How does a small protein grip a short strand flanked by loops, where greasy side chains lie among charged and polar ones, and any backbone group it buries needs a hydrogen-bond partner? That is the problem this site on Klebsiella serine acetyltransferase poses for a 66-residue minibinder. All structures and binding changes here are computed, and none is confirmed by measurement.

Target: MEMPYKTRINKGLVLWHPHCIVINAGCNIGENFVIRQCCTLGANKRGMPVNFIVGNNVTMGINSAIISDDIVVGNNVVIGAGVILMQSVEGSCYVINQKSILIKPLVIKAAEEESQK

Starting binder: DLNDKYVVLFILLGKDGIMRLPMVPPSEAEAKRKELEAIAAKEGVTLIVELLDKNKSYSISEFVNQ

Here is the predicted structure of the unmutated complex.
Amino acid sequence: MEMPYKTRINKGLVLWHPHCIVINAGCNIGENFVIRQCCTLGANKRGMPVNFIVGNNVTMGINSAIISDDIVVGNNVVIGAGVILMQSVEGSCYVINQKSILIKPLVIKAAEEESQK
Amino acid sequence: DLNDKYVVLFILLGKDGIMRLPMVPPSEAEAKRKELEAIAAKEGVTLIVELLDKNKSYSISEFVNQ
């Protein structure tokens, strides 16, 4: 059986370092979408999402994702690096993580004195 | 080697825009091209094939407007 249209992408798509990118079936993507490496657009269920709409002038930062069976991302949204977006957002906003990280010094001592390998 | 630096982009272009945008390593490109040519013929859509450098940025409109 022939398959119907799976995804619609309007003009102006930019792939910024075109690797490790997945755009699953059923995505409707507006104009001037910019997607960086290691980004995923996908549904939780196999097949077509109920509604997966990405507006115009949306940018996805490195290693970000839009994962939903039913989502609308408004126009002029910037999705920050590492963000996993699972809910609709109104246009003209930034989406960023609020989690913190712990940064500790790496303790490297006189390994040359021990000569271990 | 070539797989580390490049990706092969396939564009299935229908009347209403891009329908599929698969990317594979160059080593897999010939097998994928044969598969997609059959699909493109069956669906009556255009298949475009591009070799992309992983370290560059591309505006996909340039591939489909030429």

The target's strand runs from V14 to W16, with loop residues from Y5 to L13 on one side and H17, P18, H19 and I21 on the other. Every change is made in the binder and compared with the baseline, the best design so far.

## Trial 1

Binder P22, in strand 2, has no steady target contact. Does P22S give a stronger binder, a weaker binder, or no change?

Prediction: A stronger binder, which becomes the baseline. S22 makes no steady contact either, but the pose shifts. Binder L12 meets target Y5, I18 moves from target I9 to R8 and N10, and S61 loses its hydrogen bond to target G12. Removing proline restores a backbone NH and may relax the strand.

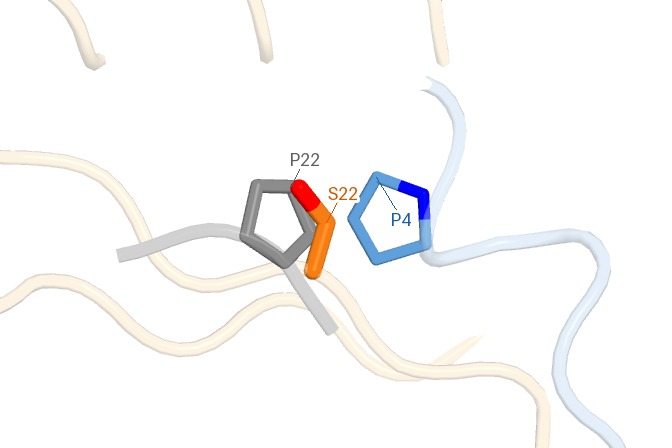
P22S near target P4, with the old side chain gray, the new one orange and target residues blue. Each close-up shows one of several predicted models, with close polar atoms joined by dashes; the discussion ignores those that don't recur across predictions.

## Trial 2

Binder loop residue K54 rests against target H19, while S59 in strand 4 grazes target L13 and V14. Might K54P with S59N bind more poorly?

Prediction: Yes, far poorer binding is expected, and no reliable pose emerges. Proline may distort the loop, but either change could be responsible.

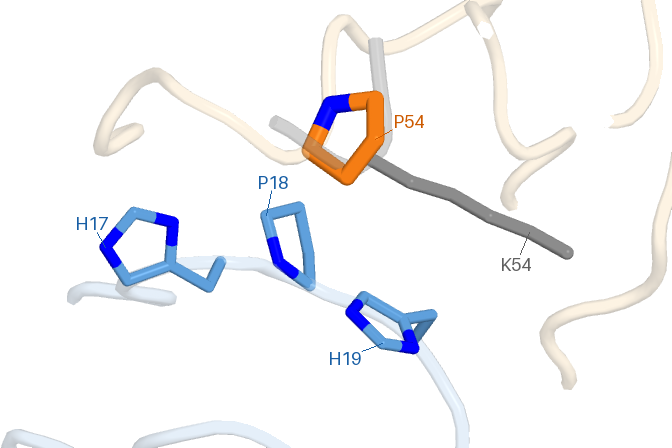
K54P beside target H17, P18 and H19.

## Trial 3

Binder V24 (strand 2) and I39 (helix 1) lack steady target contacts. I60 (helix 2) bonds to the backbone of target L13 and packs against L13 and L15. Are V24R, I39N and I60L together expected to increase affinity?

Prediction: No; a large decrease is expected, with no dependable pose. Making two hydrophobic positions polar may unsettle the binder's fold, though I60L could also contribute.

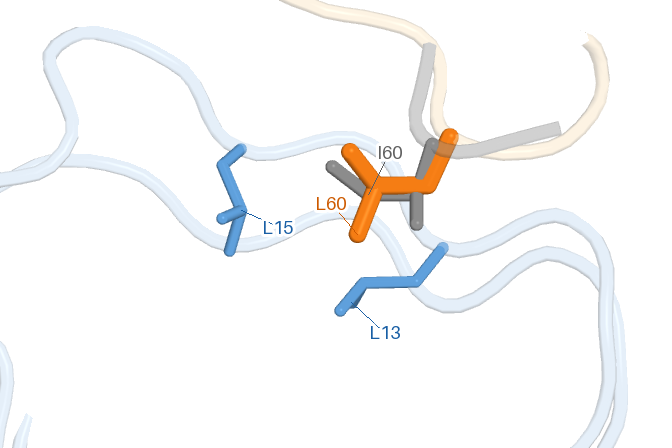
I60L beside target L13 and L15.

## Trial 4

Binder I18, in strand 2, lies against target R8 and N10. What does I18L do to the interaction?

Prediction: It loosens it. Leucine touches the same residues, so the contacts do not explain the loss. Isoleucine's branching near the backbone may suit the strand better.

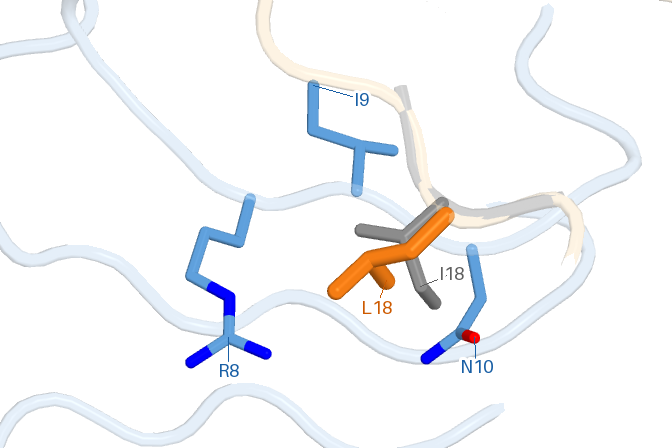
I18L beside target R8, I9 and N10.

## Trial 5

Binder loop residue D16 brushes target R8, L21 in strand 2 packs against target I9, and loop residue K56 shares a backbone hydrogen bond with target H17. Do D16N, L21Q and K56R together make binding stronger, weaker, or no different?

Prediction: Much weaker, without a credible pose. Polar glutamine beside greasy target I9 is one suspect, and losing a negative charge near target R8 is another.

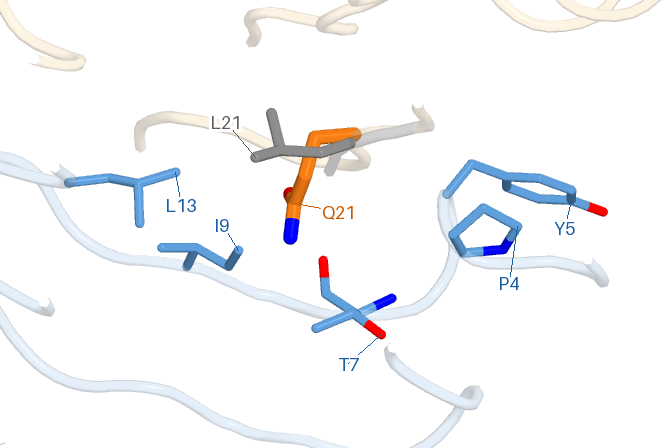
L21Q laid onto the earlier design's pose, near target Y5, T7, I9 and L13.

## Trial 6

Binder K56 and I60 form backbone bonds with target H17 and L13, respectively, and I60 also leans on target L13 and L15. Might K56Q with I60T bind more poorly?

Prediction: No; it should bind better, and both changes enter the baseline. The backbone bonds persist. T60 gives up packing on target L15 but adds a hydrogen bond to the target L13 backbone. That hydroxyl bond may explain the gain, though K56Q could share the credit.

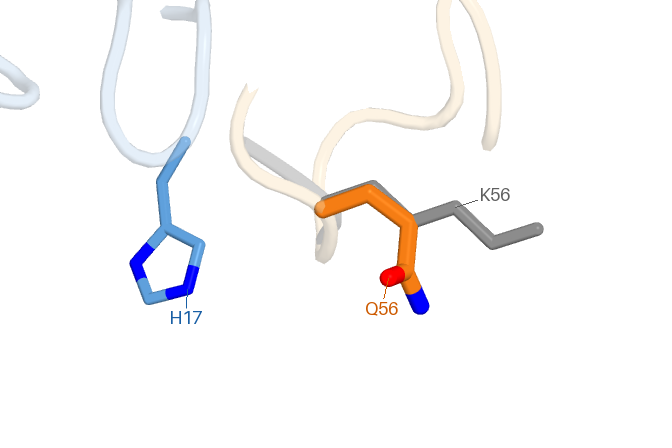
K56Q beside target H17.

## Trial 7

Binder L12 in strand 1 touches target Y5, I18 touches target R8 and N10, and Q56 bonds to the target H17 backbone. Should L12A, I18T and Q56I together raise affinity?

Prediction: No; a steep fall is expected, and the pose is uncertain. Shrinking two packing side chains may weaken this end of the interface, but Q56I cannot be excluded.

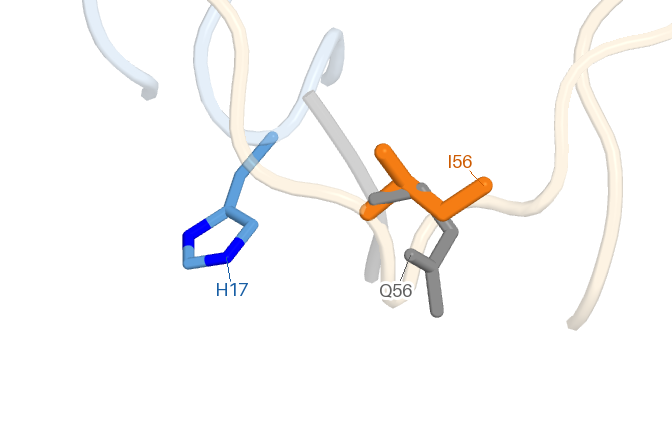
Q56I laid onto the earlier design's pose, beside target H17.

## Trial 8

In strand 2, binder I18 covers target R8 and N10, and L21 meets target I9. What do I18S and L21V do to the interaction?

Prediction: They loosen it. V21 still reaches target I9, but S18 only skims target R8, I9 and N10. Binder D16 loses its salt bridge to target R8, while L9, M19 and R20 gain packing. Serine's small size is the likelier cause.

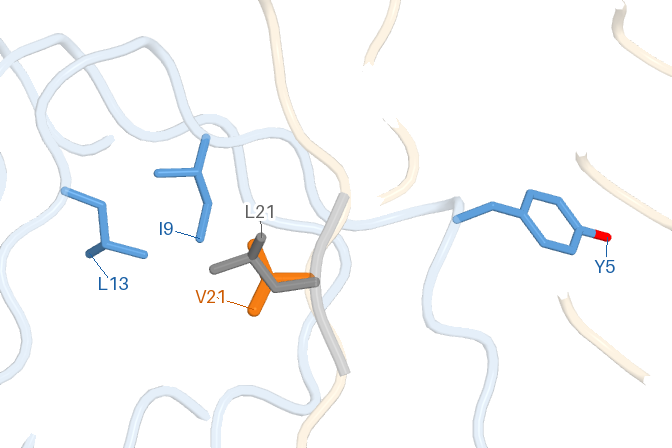
L21V near target Y5, I9 and L13.

## Trial 9

Binder G14 (strand 1) has no steady contact, M23 (strand 2) packs against target I21, and S61 (helix 2) grazes target G12. Do G14E, M23L and S61E give a stronger binder, a weaker one, or no change?

Prediction: A stronger binder, and all three are carried forward. L23 keeps the target I21 contact, and E14 has no steady partner. E61 packs against target G12 and hydrogen-bonds to its backbone. That bond may help, as may added negative charge near a basic loop, but no change is isolated.

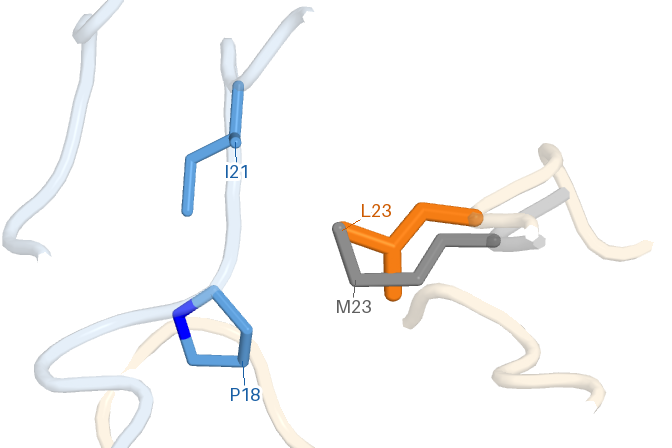
M23L near target P18 and I21.

## Trial 10

Binder I39 has no steady target contact, while L52 in strand 3 sits against target P18. Might I39W with L52I bind more poorly?

Prediction: Yes, poorer binding is expected. W39 reaches target M3, I52 stays on target P18, and binder M19 gains packing on target I9. Binder R20 also comes close to target R8, so repulsion may outweigh the added contact.

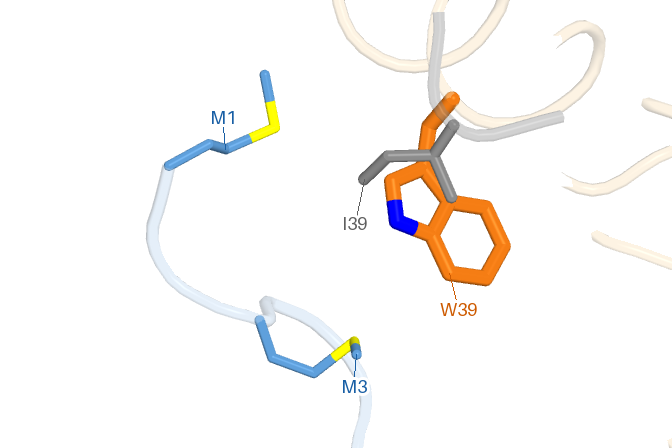
I39W near target M1 and M3.

## Trial 11

Binder L23 contacts target I21, and E61 both packs against and bonds to target G12. Is L23P with E61D expected to increase affinity?

Prediction: No; a decrease is expected. P23 loses steady contact, the shorter D61 keeps only the hydrogen bond, and binder V7 leaves target P18. Proline probably disturbs the strand, although both changes shed packing.

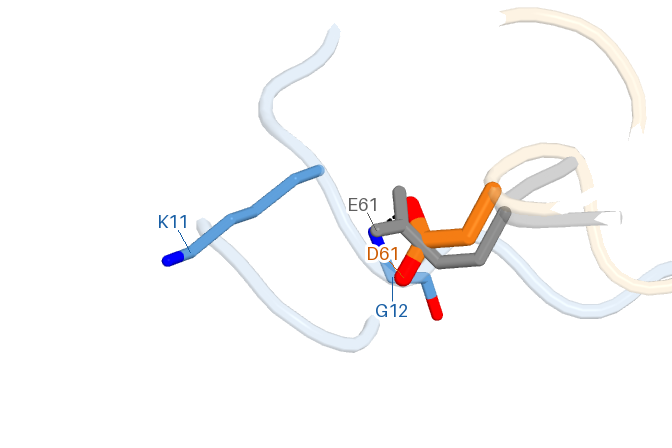
E61D beside target K11 and G12.

## Trial 12

Binder I39, in helix 1, makes no lasting contact with the target. What does I39Y alone do to the interaction?

Prediction: Nothing notable; the interaction holds, and the baseline keeps I39. Y39 and binder L12 gain packing on target Y5, while binder R20 approaches the like-charged target R8. These effects may cancel.

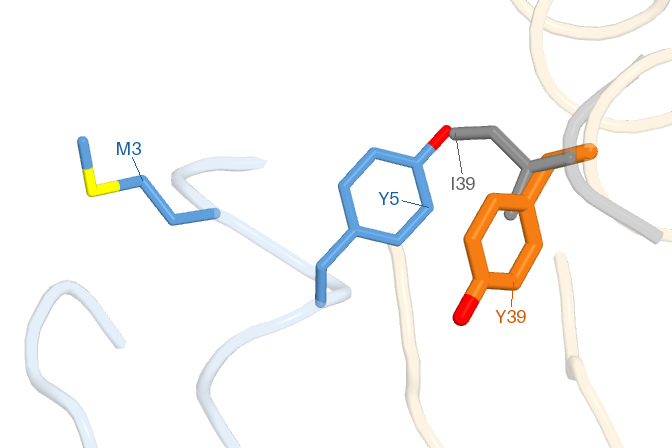
I39Y near target M3 and Y5.

## Trial 13

Binder L52 rests on the ring of target P18. Does L52A make binding stronger, weaker, or no different?

Prediction: Weaker. Alanine scarcely reaches target P18, and new packing of binder M19 on target I9 does not compensate. Leucine's reach seems useful, and its shape may matter too, given the decline with isoleucine in trial 10.

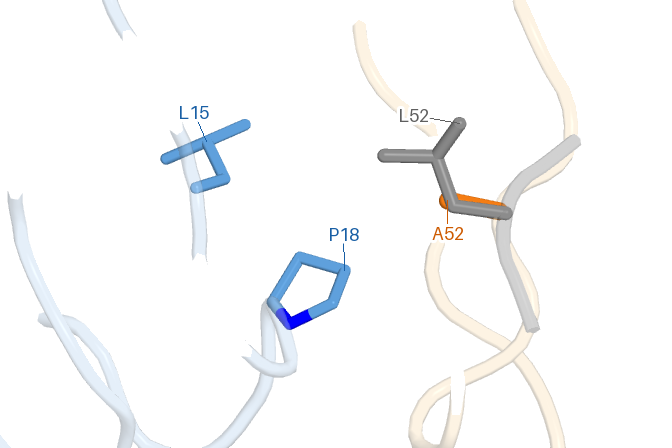
L52A near target L15 and P18.

## Trial 14

Binder V7 (strand 1) touches target P18, M19 (strand 2) pairs its backbone with target I9, and S59 brushes target L13 and V14. Might V7I, M19K and S59R together bind more poorly?

Prediction: Yes, much poorer binding is expected. Those contacts survive, K19 adds a bond to the target N10 backbone, and binder T60 and E61 gain packing. The contacts do not explain the drop, but extra positive charge near target R8 and K11 might.

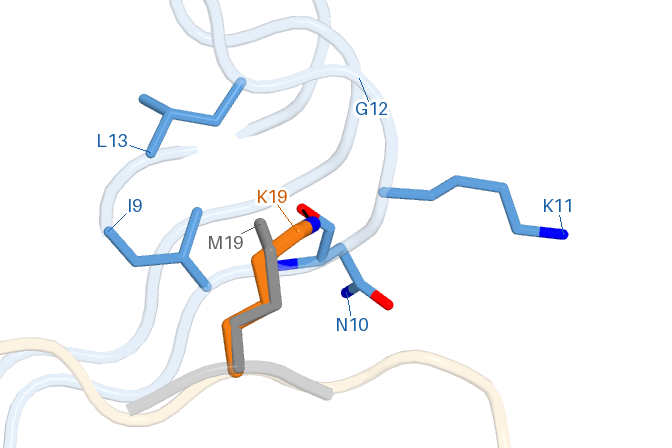
M19K beside the target loop from I9 to L13.

## Trial 15

Binder R20, in strand 2, lightly touches target M3 and T7, as S59 does target L13 and V14. Should R20L with S59K increase affinity?

Prediction: No; a large decrease is expected. L20 has no steady contact, and K59 remains marginal. Binder I18 slips from target R8 and N10 to I9, and D16 loses its salt bridge, while M19 bonds to target T7 and L23 meets target P18. Every variant replacing S59 fares badly, hinting that serine matters, though it is never changed alone.

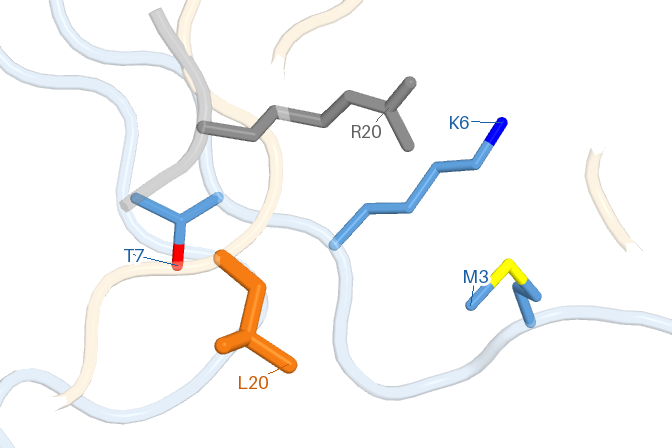
R20L near target M3, K6 and T7.

## Trial 16

Binder L21 packs against target I9 and L13, and S57 in strand 4 against target W16. What do L21V and S57L do to the interaction?

Prediction: They tighten it, and both are kept. V21 retains only target I9, and binder D16 loses its salt bridge to target R8, but L57 spans target V14 and W16. Covering that greasy pair plausibly drives the gain, although neither change is tested alone.

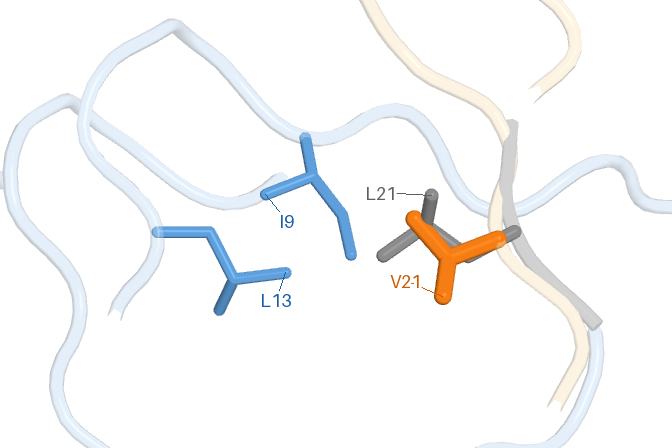
L21V near target I9 and L13.

## What does this target want?

The best design comes from trial 16 and carries G14E, L21V, P22S, M23L, K56Q, S57L, I60T and S61E. It is predicted to bind far better than the start, with a confidently modelled interface.

Final binder: DLNDKYVVLFILLEKDGIMRVSLVPPSEAEAKRKELEAIAAKEGVTLIVELLDKNQLYSTEEFVNQ

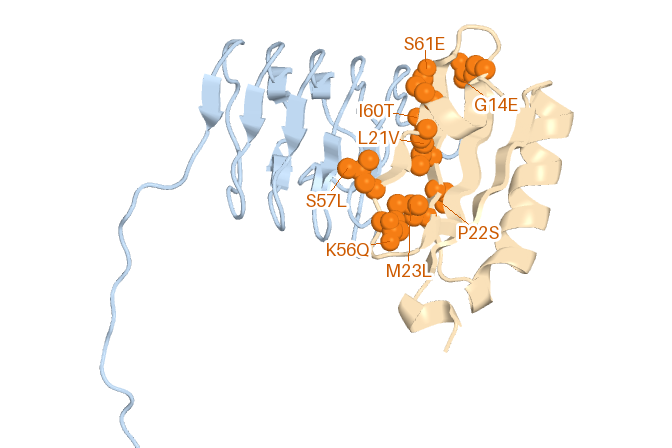
The final complex, with the target pale blue, the binder pale orange and side chains that differ from the start as orange spheres.

The predictions favor a frame of backbone hydrogen bonds, joining binder Q56, Y58 and T60 to target H17, L15 and L13, and binder M19 to target I9. Beside it, they favor a hydroxyl at binder position 60 and glutamate at 61, both bonding to the target's backbone.

Hydrophobic side chains fill in around this frame: binder L57 over target V14 and W16, V7, L52 and Y58 on target P18, L23 on target L15 and I21, and V21 on target I9. Isoleucine is preferred at binder position 18, against target R8 and N10, and in the final model binder E14 forms a salt bridge with R8. Several binder residues surround target Y5, but an aromatic at position 39 brings no predicted gain.

The predictions disfavor proline in strand 2, smaller side chains at 18 or 52, and leucine at 18. Less certainly, since these changes never come alone, they argue against replacing S59, putting proline at 54, or making positions 19, 21, 24 and 39 polar or positively charged.